Interface replacements in a minibinder against a Paenibacillus prenyltransferase

The target is a prenyltransferase from Paenibacillus, possibly one domain of it: MKKLSRSQFEQARQYLYTEARALERALFCYEFESGGEQQVLMELAAYQNSDGGFGNALEPDLRCKESSALATTVALQHLSLLTTSTEKEDMLIRSFEYFANSYKPDINGWEIIPQEADQNPRAIWWNYSPQTETWGNPNAEIVAYLLQYPHLLPEQLKQKTQTLLQDAIEYLRTSCACNEMHELFCYIRLYSVLSDEKQQIISREMNRFVESCVVKEPEQRNGYCAVPLQVVTSPDSSFYSKYEDVIPQDLDQLIDSMNGQGTWEPNWSWGRYEEQWEIAKKEWTGSITLNNLRVLKAFERIDFE

The starting minibinder has 73 residues: MSKEYAEKQIEDIKLMRKNQGNNYALNYLVRKYKYLKRRGEVTKDEFLEIVEAVFKGVEAPDEYVEEFLRRIR

Folding the sequences together gives this model.
């Protein structure tokens, strides 16, 4: 069982301090170095717009100033790691005002990106489309936040929360193709905040979805695909028992795949907007490196000494 | 639809497939077809050529084509 060496950890730390965004540096300090969460909140605030949503390339593949459900859910993922504070709650309240004002009855949910995306550098998969076939992305994840923070919701979202939850369950059971990894990740976020009773109700569907998307055997992992460490990020993960037999080897491989600069890079690229892609790739490298350190720490695979 | 437009679509969607996954591209193709079909801008046979080209060279490409056909029924 390999551990990330102290030297390798210091290389990753050096990248996060000198090359990554101030946001990733603040998160690293908070999670690994006893830093205050106030610095994280300050760095996140730089991405929040006056409408309460998040944009400004918080999601590095979308270099759009305008708010999106995409970037706003990324912000809420970060906020969910923090403790309760007035500043966190103020950011969440504003985020929910954005969701209230951007909700679209016609699709029973939210468009993942705004029309303005087409005027900005971006990955091609963020070209604007007025239709969606994968309702669960971002909608299942947004429902998770509505359930998690009922006391911070504007009235119109409070009134919708239970209906949207029932719709998310019904979609998963009847209409969802259960074959796309990014939709799976949204459903895992929803699943993780449900009561034990609700989890049991959809347990079969969630297991099928995970099995359909996650490539368990290393030799079958071709190209861009979901792998066990993307759904089993700690020993406490809901699907740990399903993948526990490959986790030790996957953690060894994760450590072995660190490059000579002490980072992990995205395994995708835009193929266009190359100047802006180089900026996004650098930002993704910080984000991915931080996330991999979190996973290694959760499995006790870092040698801090 | 013009040949030039179709070739650009195949190129773009292959880029999506390589970088976001086979099923991402499949779901995008289903969405795109339904949109274009409703507007009267494509036939099933025309669009199927795009679907087949996007999955050319992946493992078990016929499975993605079959799933596309099932989803657009």
């Amino acid at each position: 069982m390999k551990k990330l060496s102290r030297s390798q950890f210091e290389q990753a730390r050096q990248y996060l301090y000198t090359e990554a965004r101030a946001l990733e540096r603040a998160l690293f300090c908070y999670e690994f170095e006893s830093g205050g969460e106030q610095q994280v909140l300050m760095e996140l605030a730089a991405y929040q717009n006056s409408d309460g949503g998040f944009g400004n390339a918080l999601e590095p593949d979308l270099r759009c100033k305008e708010s999106s459900a995409l970037a706003t859910t990324v912000a809420l993922q970060h906020l969910s790691l923090l403790t309760t504070s007035t500043e966190k709650e103020d950011m969440l309240i504003r985020s929910f005002e954005y969701f209230a004002n951007s909700y679209k009855p016609d699709i029973n949910g939210w468009e993942i990106i705004p029309q303005e995306a087409d005027q900005n550098p971006r990955a091609i998969w963020w070209n604007y489309s007025p239709q969606t076939e994968t309702w669960g992305n971002p909608n299942a994840e947004i429902v998770a936040y509505l359930l998690q923070y009922p006391h911070l919701l504007p009235e119109q979202l409070k009134q919708k929360t239970q209906t949207l939850l029932q719709d998310a369950i019904e979609y998963l059971r009847t209409s969802c193709a259960c074959n796309e990894m990014h939709e799976l990740f949204c459903y895992i976020r929803l699943y993780s905040v449900l009561s034990d009773e609700k989890q049991q109700i959809i347990s079969r569907e969630m297991n099928r979805f995970v099995e359909s998307c996650v490539v368990k055997e290393p030799e079958q992992r071709n190209g861009y695909c979901a792998v066990p460490l993307q759904v089993v990020t700690s020993p406490d993960s809901s699907f740990y028992s399903k993948y526990e037999d490959v986790i030790p080897q996957d953690l060894d491989q994760l450590i072995d795949s660190m490059n000579g600069q002490g980072t992990w890079e995205p395994n995708w690229s835009w193929g266009r907007y190359e100047e802006q892609w180089e900026i996004a790739k650098k930002e993704w490298t910080g984000s991915i490196t931080l996330n991999n350190l979190r996973v290694l720490k959760a499995f006790e695979r870092i040698d801090f000494e | 639809m013009s040949k030039e437009y179709a070739e650009k679509q195949i190129e773009d969607i292959k880029l999506m497939r390589k970088n976001q996954g086979n099923n991402y591209a499949l779901n995008y193709l289903v969405r795109k077809y339904k949109y274009l079909k409703r507007r009267g801008e494509v036939t099933k046979d025309e669009f199927l050529e795009i679907v087949e080209a996007v999955f050319k060279g992946v493992e078990a490409p016929d499975e993605y084509v079959e799933e596309f056909l099932r989803r657009i029924r």

All structures and outcomes here are computed predictions, and none is measured.

1. The binder replacements D12E and L15K, both in helix 1, rank lower than the starting design. Originally D12 and L15 rest against target I124, and L15 also reaches target W270 and G271. The variant has no reliable predicted placement. Putting a charge against that nonpolar patch is a plausible cost, though the replacements are not tested separately.

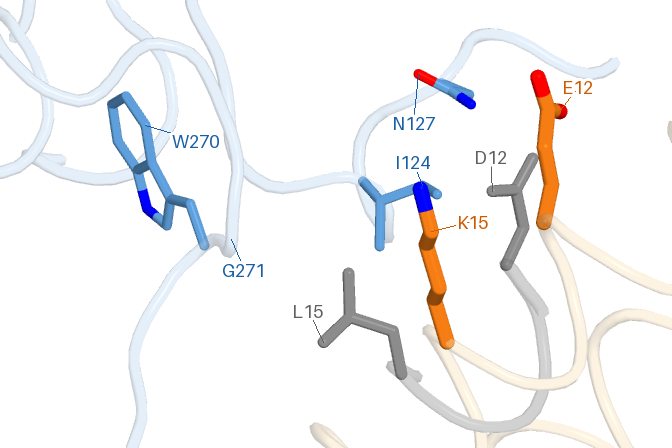
Binder L15K and D12E beside target I124, W270 and G271, with old side chains gray, new ones orange and target residues blue. In every panel, a dashed line is a polar contact in that particular model; the text goes by what most predictions agree on, which may be fewer bonds.

2. With Y24D and Y35R in helix 2, the binder ranks lower. Y24 lies against target W125 and E180 and hydrogen bonds to the W125 backbone, while binder Y35 covers target P130 and Q131. Docking becomes uncertain, perhaps because both rings are gone and aspartate brings a like charge toward target E180.

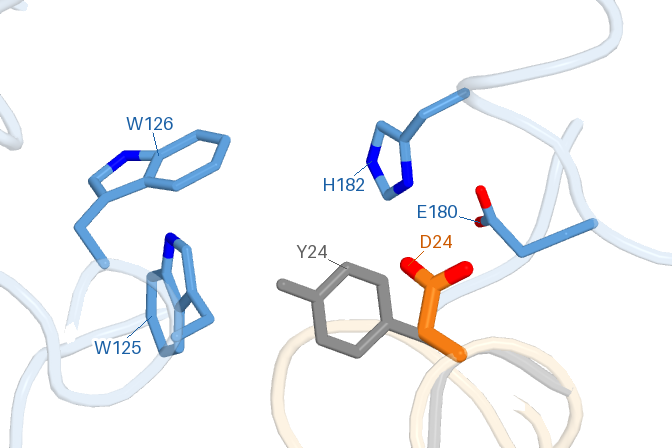
Binder Y24D, overlaid on the earlier pose, near target W125, E180 and H182.

3. Pairing D12E with Q20E in helix 1 also ranks lower. Binder Q20 sits among target W125, H182 and Y224, hydrogen bonding to H182. Glutamate has a similar shape but adds charge and lacks the amide donor, which may suit this aromatic site poorly. No dependable pose is available to check that.

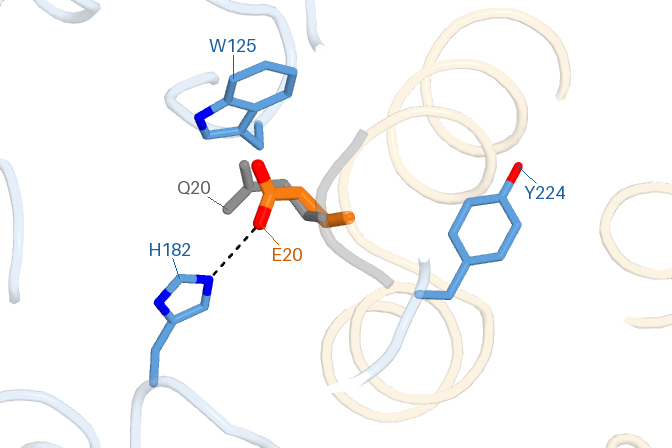
Binder Q20E among target W125, H182 and Y224.

4. N19D in helix 1 and K34P in helix 2 lower the ranking. Binder N19 contacts target W125 and W268 and hydrogen bonds to the S269 backbone, and binder K34 forms a salt bridge with target E133. The variant cannot be placed with confidence. Proline removes that positive charge and tends to disrupt helices, while aspartate may not sustain the backbone bond.

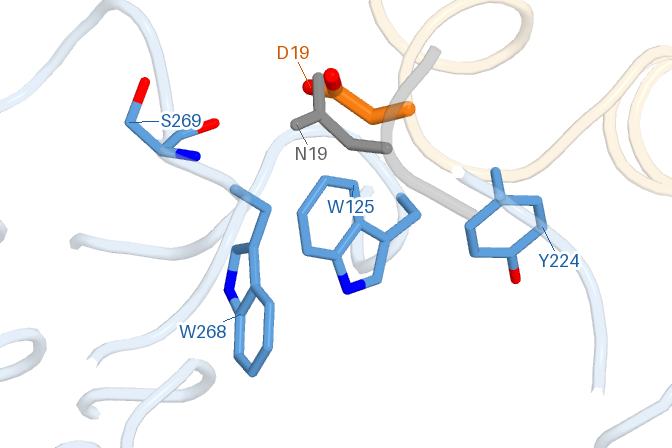
Binder N19D with target W125, W268 and S269.

5. Q20K with Y35R ranks lower than the incumbent. Long, positively charged chains replace the amide that bonds to target H182 and the ring that lies on target P130. Either loss could explain why no clear binding mode emerges.

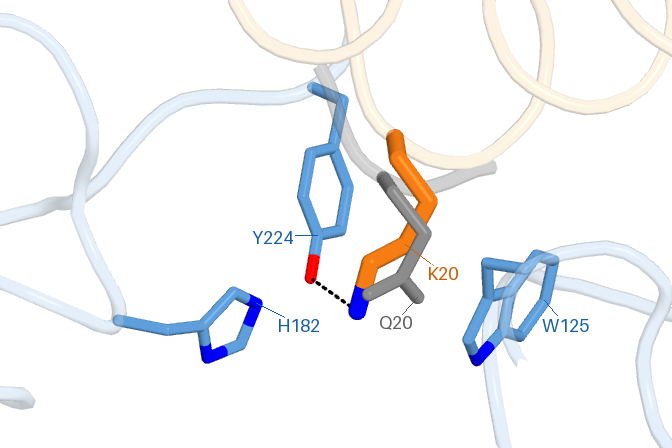
Binder Q20K next to target W125, H182 and Y224.

6. This round combines D12I with R38Y in helix 2, and the result ranks lower. Isoleucine looks like a natural neighbor for target I124, and binder R38 only grazes target Q131. The variant's placement is unresolved, and these contacts do not explain the drop.

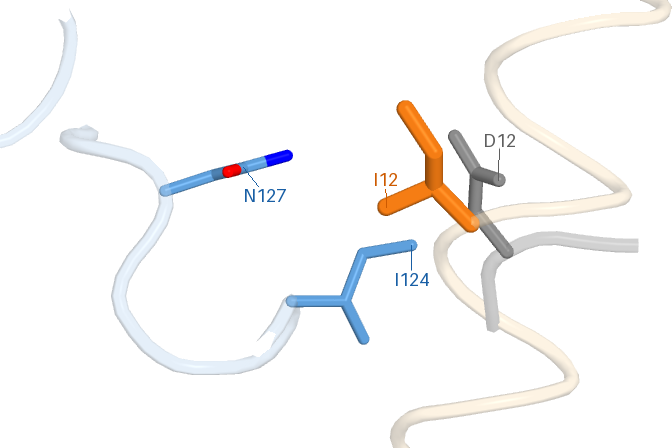
Binder D12I near target I124 and N127.

7. G21D and R38K together rank lower, so the starting design remains the incumbent. Binder G21, in the loop between helices 1 and 2, makes only marginal contact with target Y224, and lysine preserves the charge at binder position 38. The pose is again uncertain. One possibility is that the turn needs backbone angles that glycine adopts most easily.

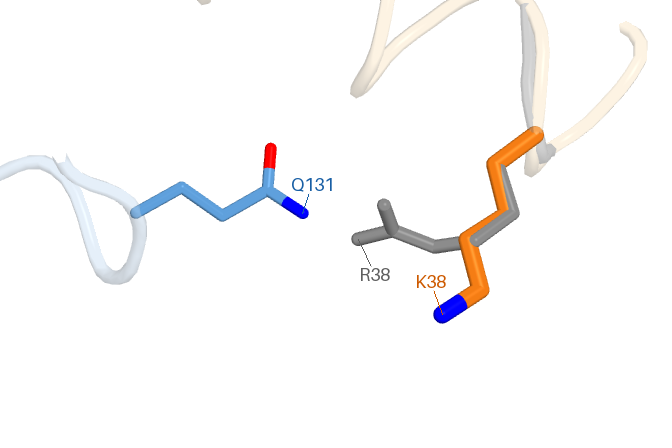
Binder R38K, superimposed on the earlier pose, beside target Q131.

8. With M16V in helix 1 and N23H in helix 2, the design ranks far higher and becomes the incumbent. Valine keeps methionine's contacts with target I124 and W125 using a shorter, less flexible side chain. Binder N23 hydrogen bonds to the backbone of target N179; histidine also bonds to that residue and extends the packing to target E180.

Elsewhere, binder D12 gains a salt bridge with target R272, and binder K34 settles against target E133. The hydrogen bonds from binder Y24 to target W125 and from binder N27 to target N179 disappear. A better overall fit may outweigh those losses, but neither replacement can take the credit alone.

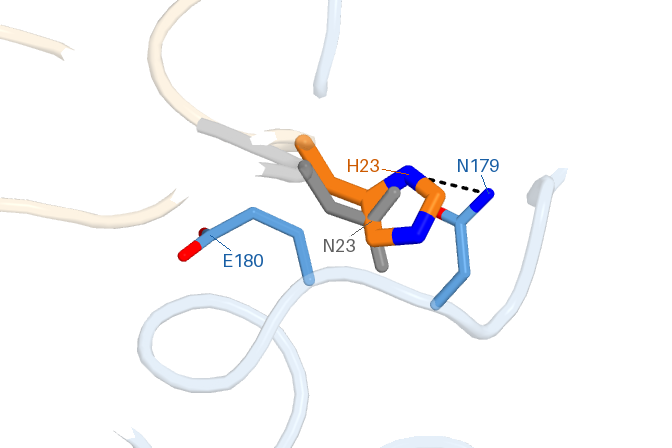
Binder N23H beside target N179 and E180.

9. The reversion H23N, along with N27T in helix 2, ranks lower than the new incumbent. Little changes locally: asparagine bonds to the target N179 backbone and still meets E180, and threonine keeps the contact with target T134. Farther away, binder Y24 picks up target H182, while binder L15 leaves target I124. That lost nonpolar contact may matter, but the cause is unclear.

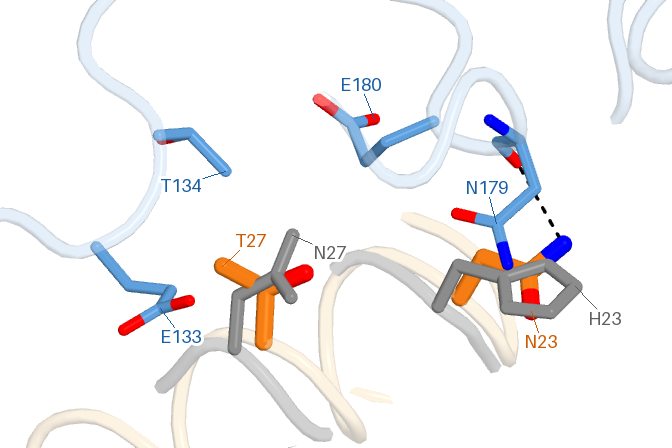
Binder H23N and N27T with target T134, N179 and E180.

10. G21D and R38L rank far lower. Binder G21 only brushes target Y224, as binder R38 does target P130 and Q131, yet the variant has no trustworthy pose. As in round 7, strain in the loop could be responsible, although both rounds also remove the arginine.

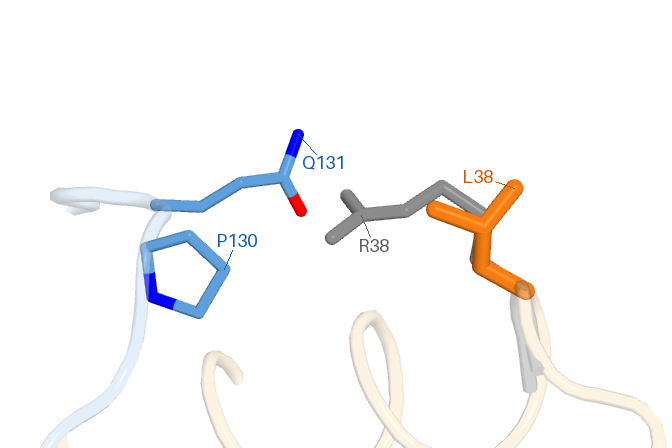
Binder R38L, laid over the earlier pose, near target P130 and Q131.

11. The ranking is also far lower for G21L with K34Y. Tyrosine cannot reproduce lysine's salt bridge to target E133, and leucine restricts the loop where glycine leaves it flexible. With the docking unresolved, either explanation remains possible.

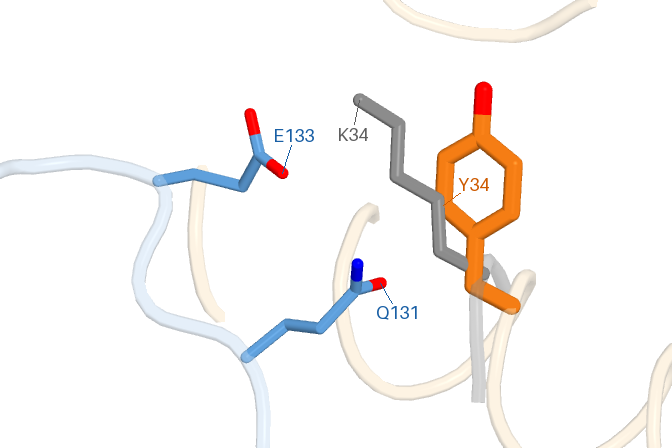
Binder K34Y, overlaid on the earlier pose, with target Q131 and E133.

12. Combining H23N with R31Q in helix 2 sends the design far lower in rank. In the incumbent, H23 engages target N179 and E180, and binder R31 lies against target Q131. Round 9 retains a defined pose with the same reversion and this variant does not. That suggests arginine's reach or charge matters, though round 9 also differs at binder position 27.

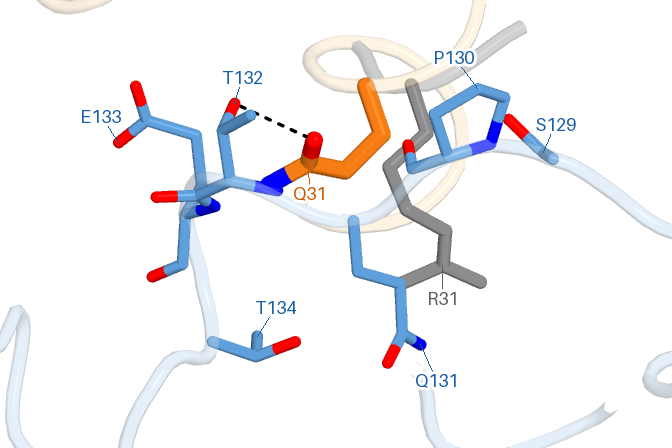
Binder R31Q alongside the target loop from S129 to T134.

13. D12L and K18I, both in helix 1, rank far lower. Leucine might still lean on target I124, but it cannot pair with the charge of target R272. Binder K18 has little contact with target Y224, so isoleucine there may mainly add exposed nonpolar surface. No convincing complex is predicted.

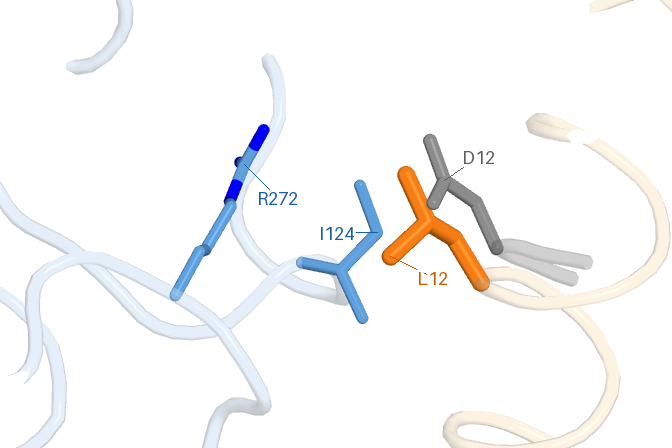
Binder D12L near target I124 and R272.

14. L15H in helix 1 and K32R in helix 2 rank higher, and both are carried forward. In the outgoing incumbent, L15 packs against target I124 alone. Histidine keeps that contact and adds target S269, W270 and G271, with hydrogen bonds to their backbone. Its compact, polar ring seems suited to a loop offering both nonpolar surface and open peptide groups, in a way the lysine of round 1 may not be.

Binder K32 has no consistent partner, whereas arginine hydrogen bonds to target S129 and the backbone of target Y128. Binder Y24 and Y35 also gain contacts with target H182 and S129, respectively. Both replacements add interactions, so their shares of the gain are unknown.

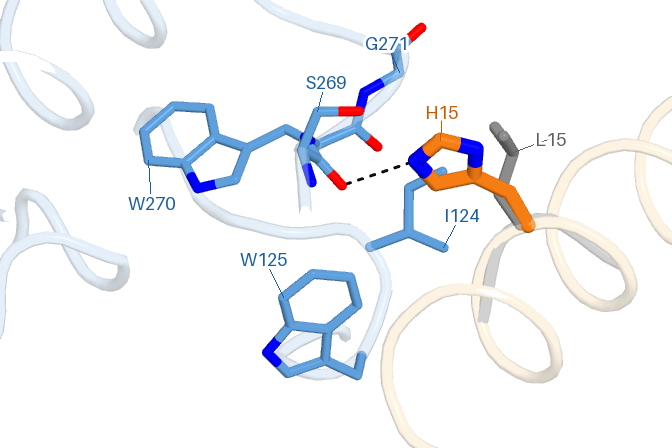
Binder L15H with target I124, S269, W270 and G271.

15. Against this incumbent, D12N plus Q20V ranks far lower. Asparagine stays on target I124 but loses the salt bridge to R272. Valine retains target W125 but neither touches nor bonds to H182. Binder Y24 also loses target H182, and binder R31 and Y35 lose target S129, suggesting that the loosening spreads to helix 2.

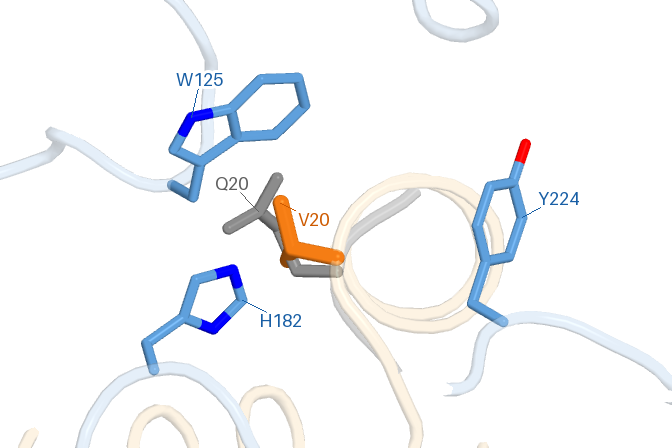
Binder Q20V among target W125, H182 and Y224.

16. D12E with Q20R ranks about level, and the incumbent stays. Glutamate contacts target I124 without the R272 salt bridge, and arginine spans target W125 and H182 without glutamine's hydrogen bond. Binder Y24 loses target H182, but binder R31 gains a hydrogen bond to the target W125 backbone, which may compensate. Charge at binder position 20 is therefore not always penalized.

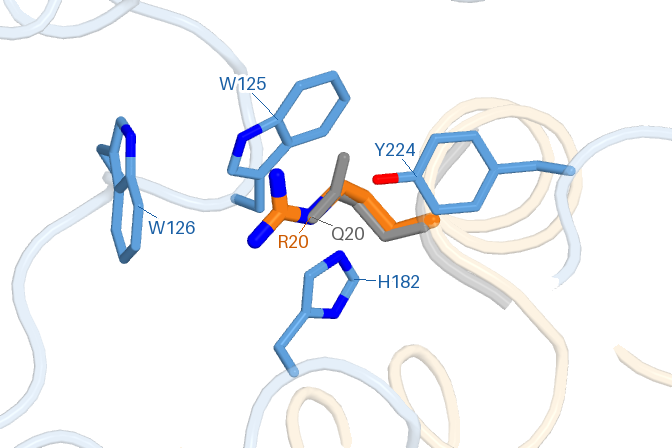
Binder Q20R beside target W125, H182 and Y224.

The best design overall comes from round 14, carries L15H, M16V, N23H and K32R, and ranks far higher than the start, with a confidently predicted interface: MSKEYAEKQIEDIKHVRKNQGNHYALNYLVRRYKYLKRRGEVTKDEFLEIVEAVFKGVEAPDEYVEEFLRRIR

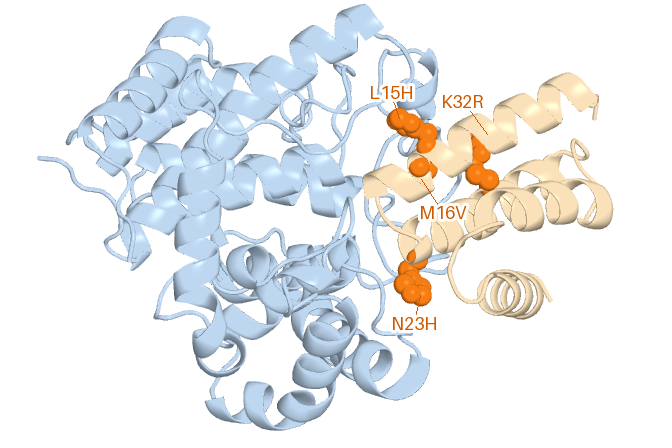
The whole final complex, with the target pale blue, the binder pale orange and side chains that differ from the start as orange spheres.

The predictions favor a binder that covers target I124 and W125 and makes polar contacts with the surrounding loops. On helix 1, that means a compact nonpolar V16, with H15 and N19 hydrogen bonding to the target backbone around S269. Binder D12 supplies a negative charge for target R272. Binder position 20 appears to need enough length to reach target H182, as glutamine and arginine do.

On helix 2, the favored set is H23 against target N179 and E180, aromatic Y24 and Y28 on target W125, and Y35 on target P130. Binder R31 and R32 reach along the target loop from Y128 to Q131, and binder K34 pairs with target E133.

The predictions disfavor variants that neutralize binder D12 or K34, swap the interface tyrosines for charged residues, put proline in helix 2, or replace G21 or R38 despite their sparse contacts. Every round changes two residues, so each single-position preference is an inference.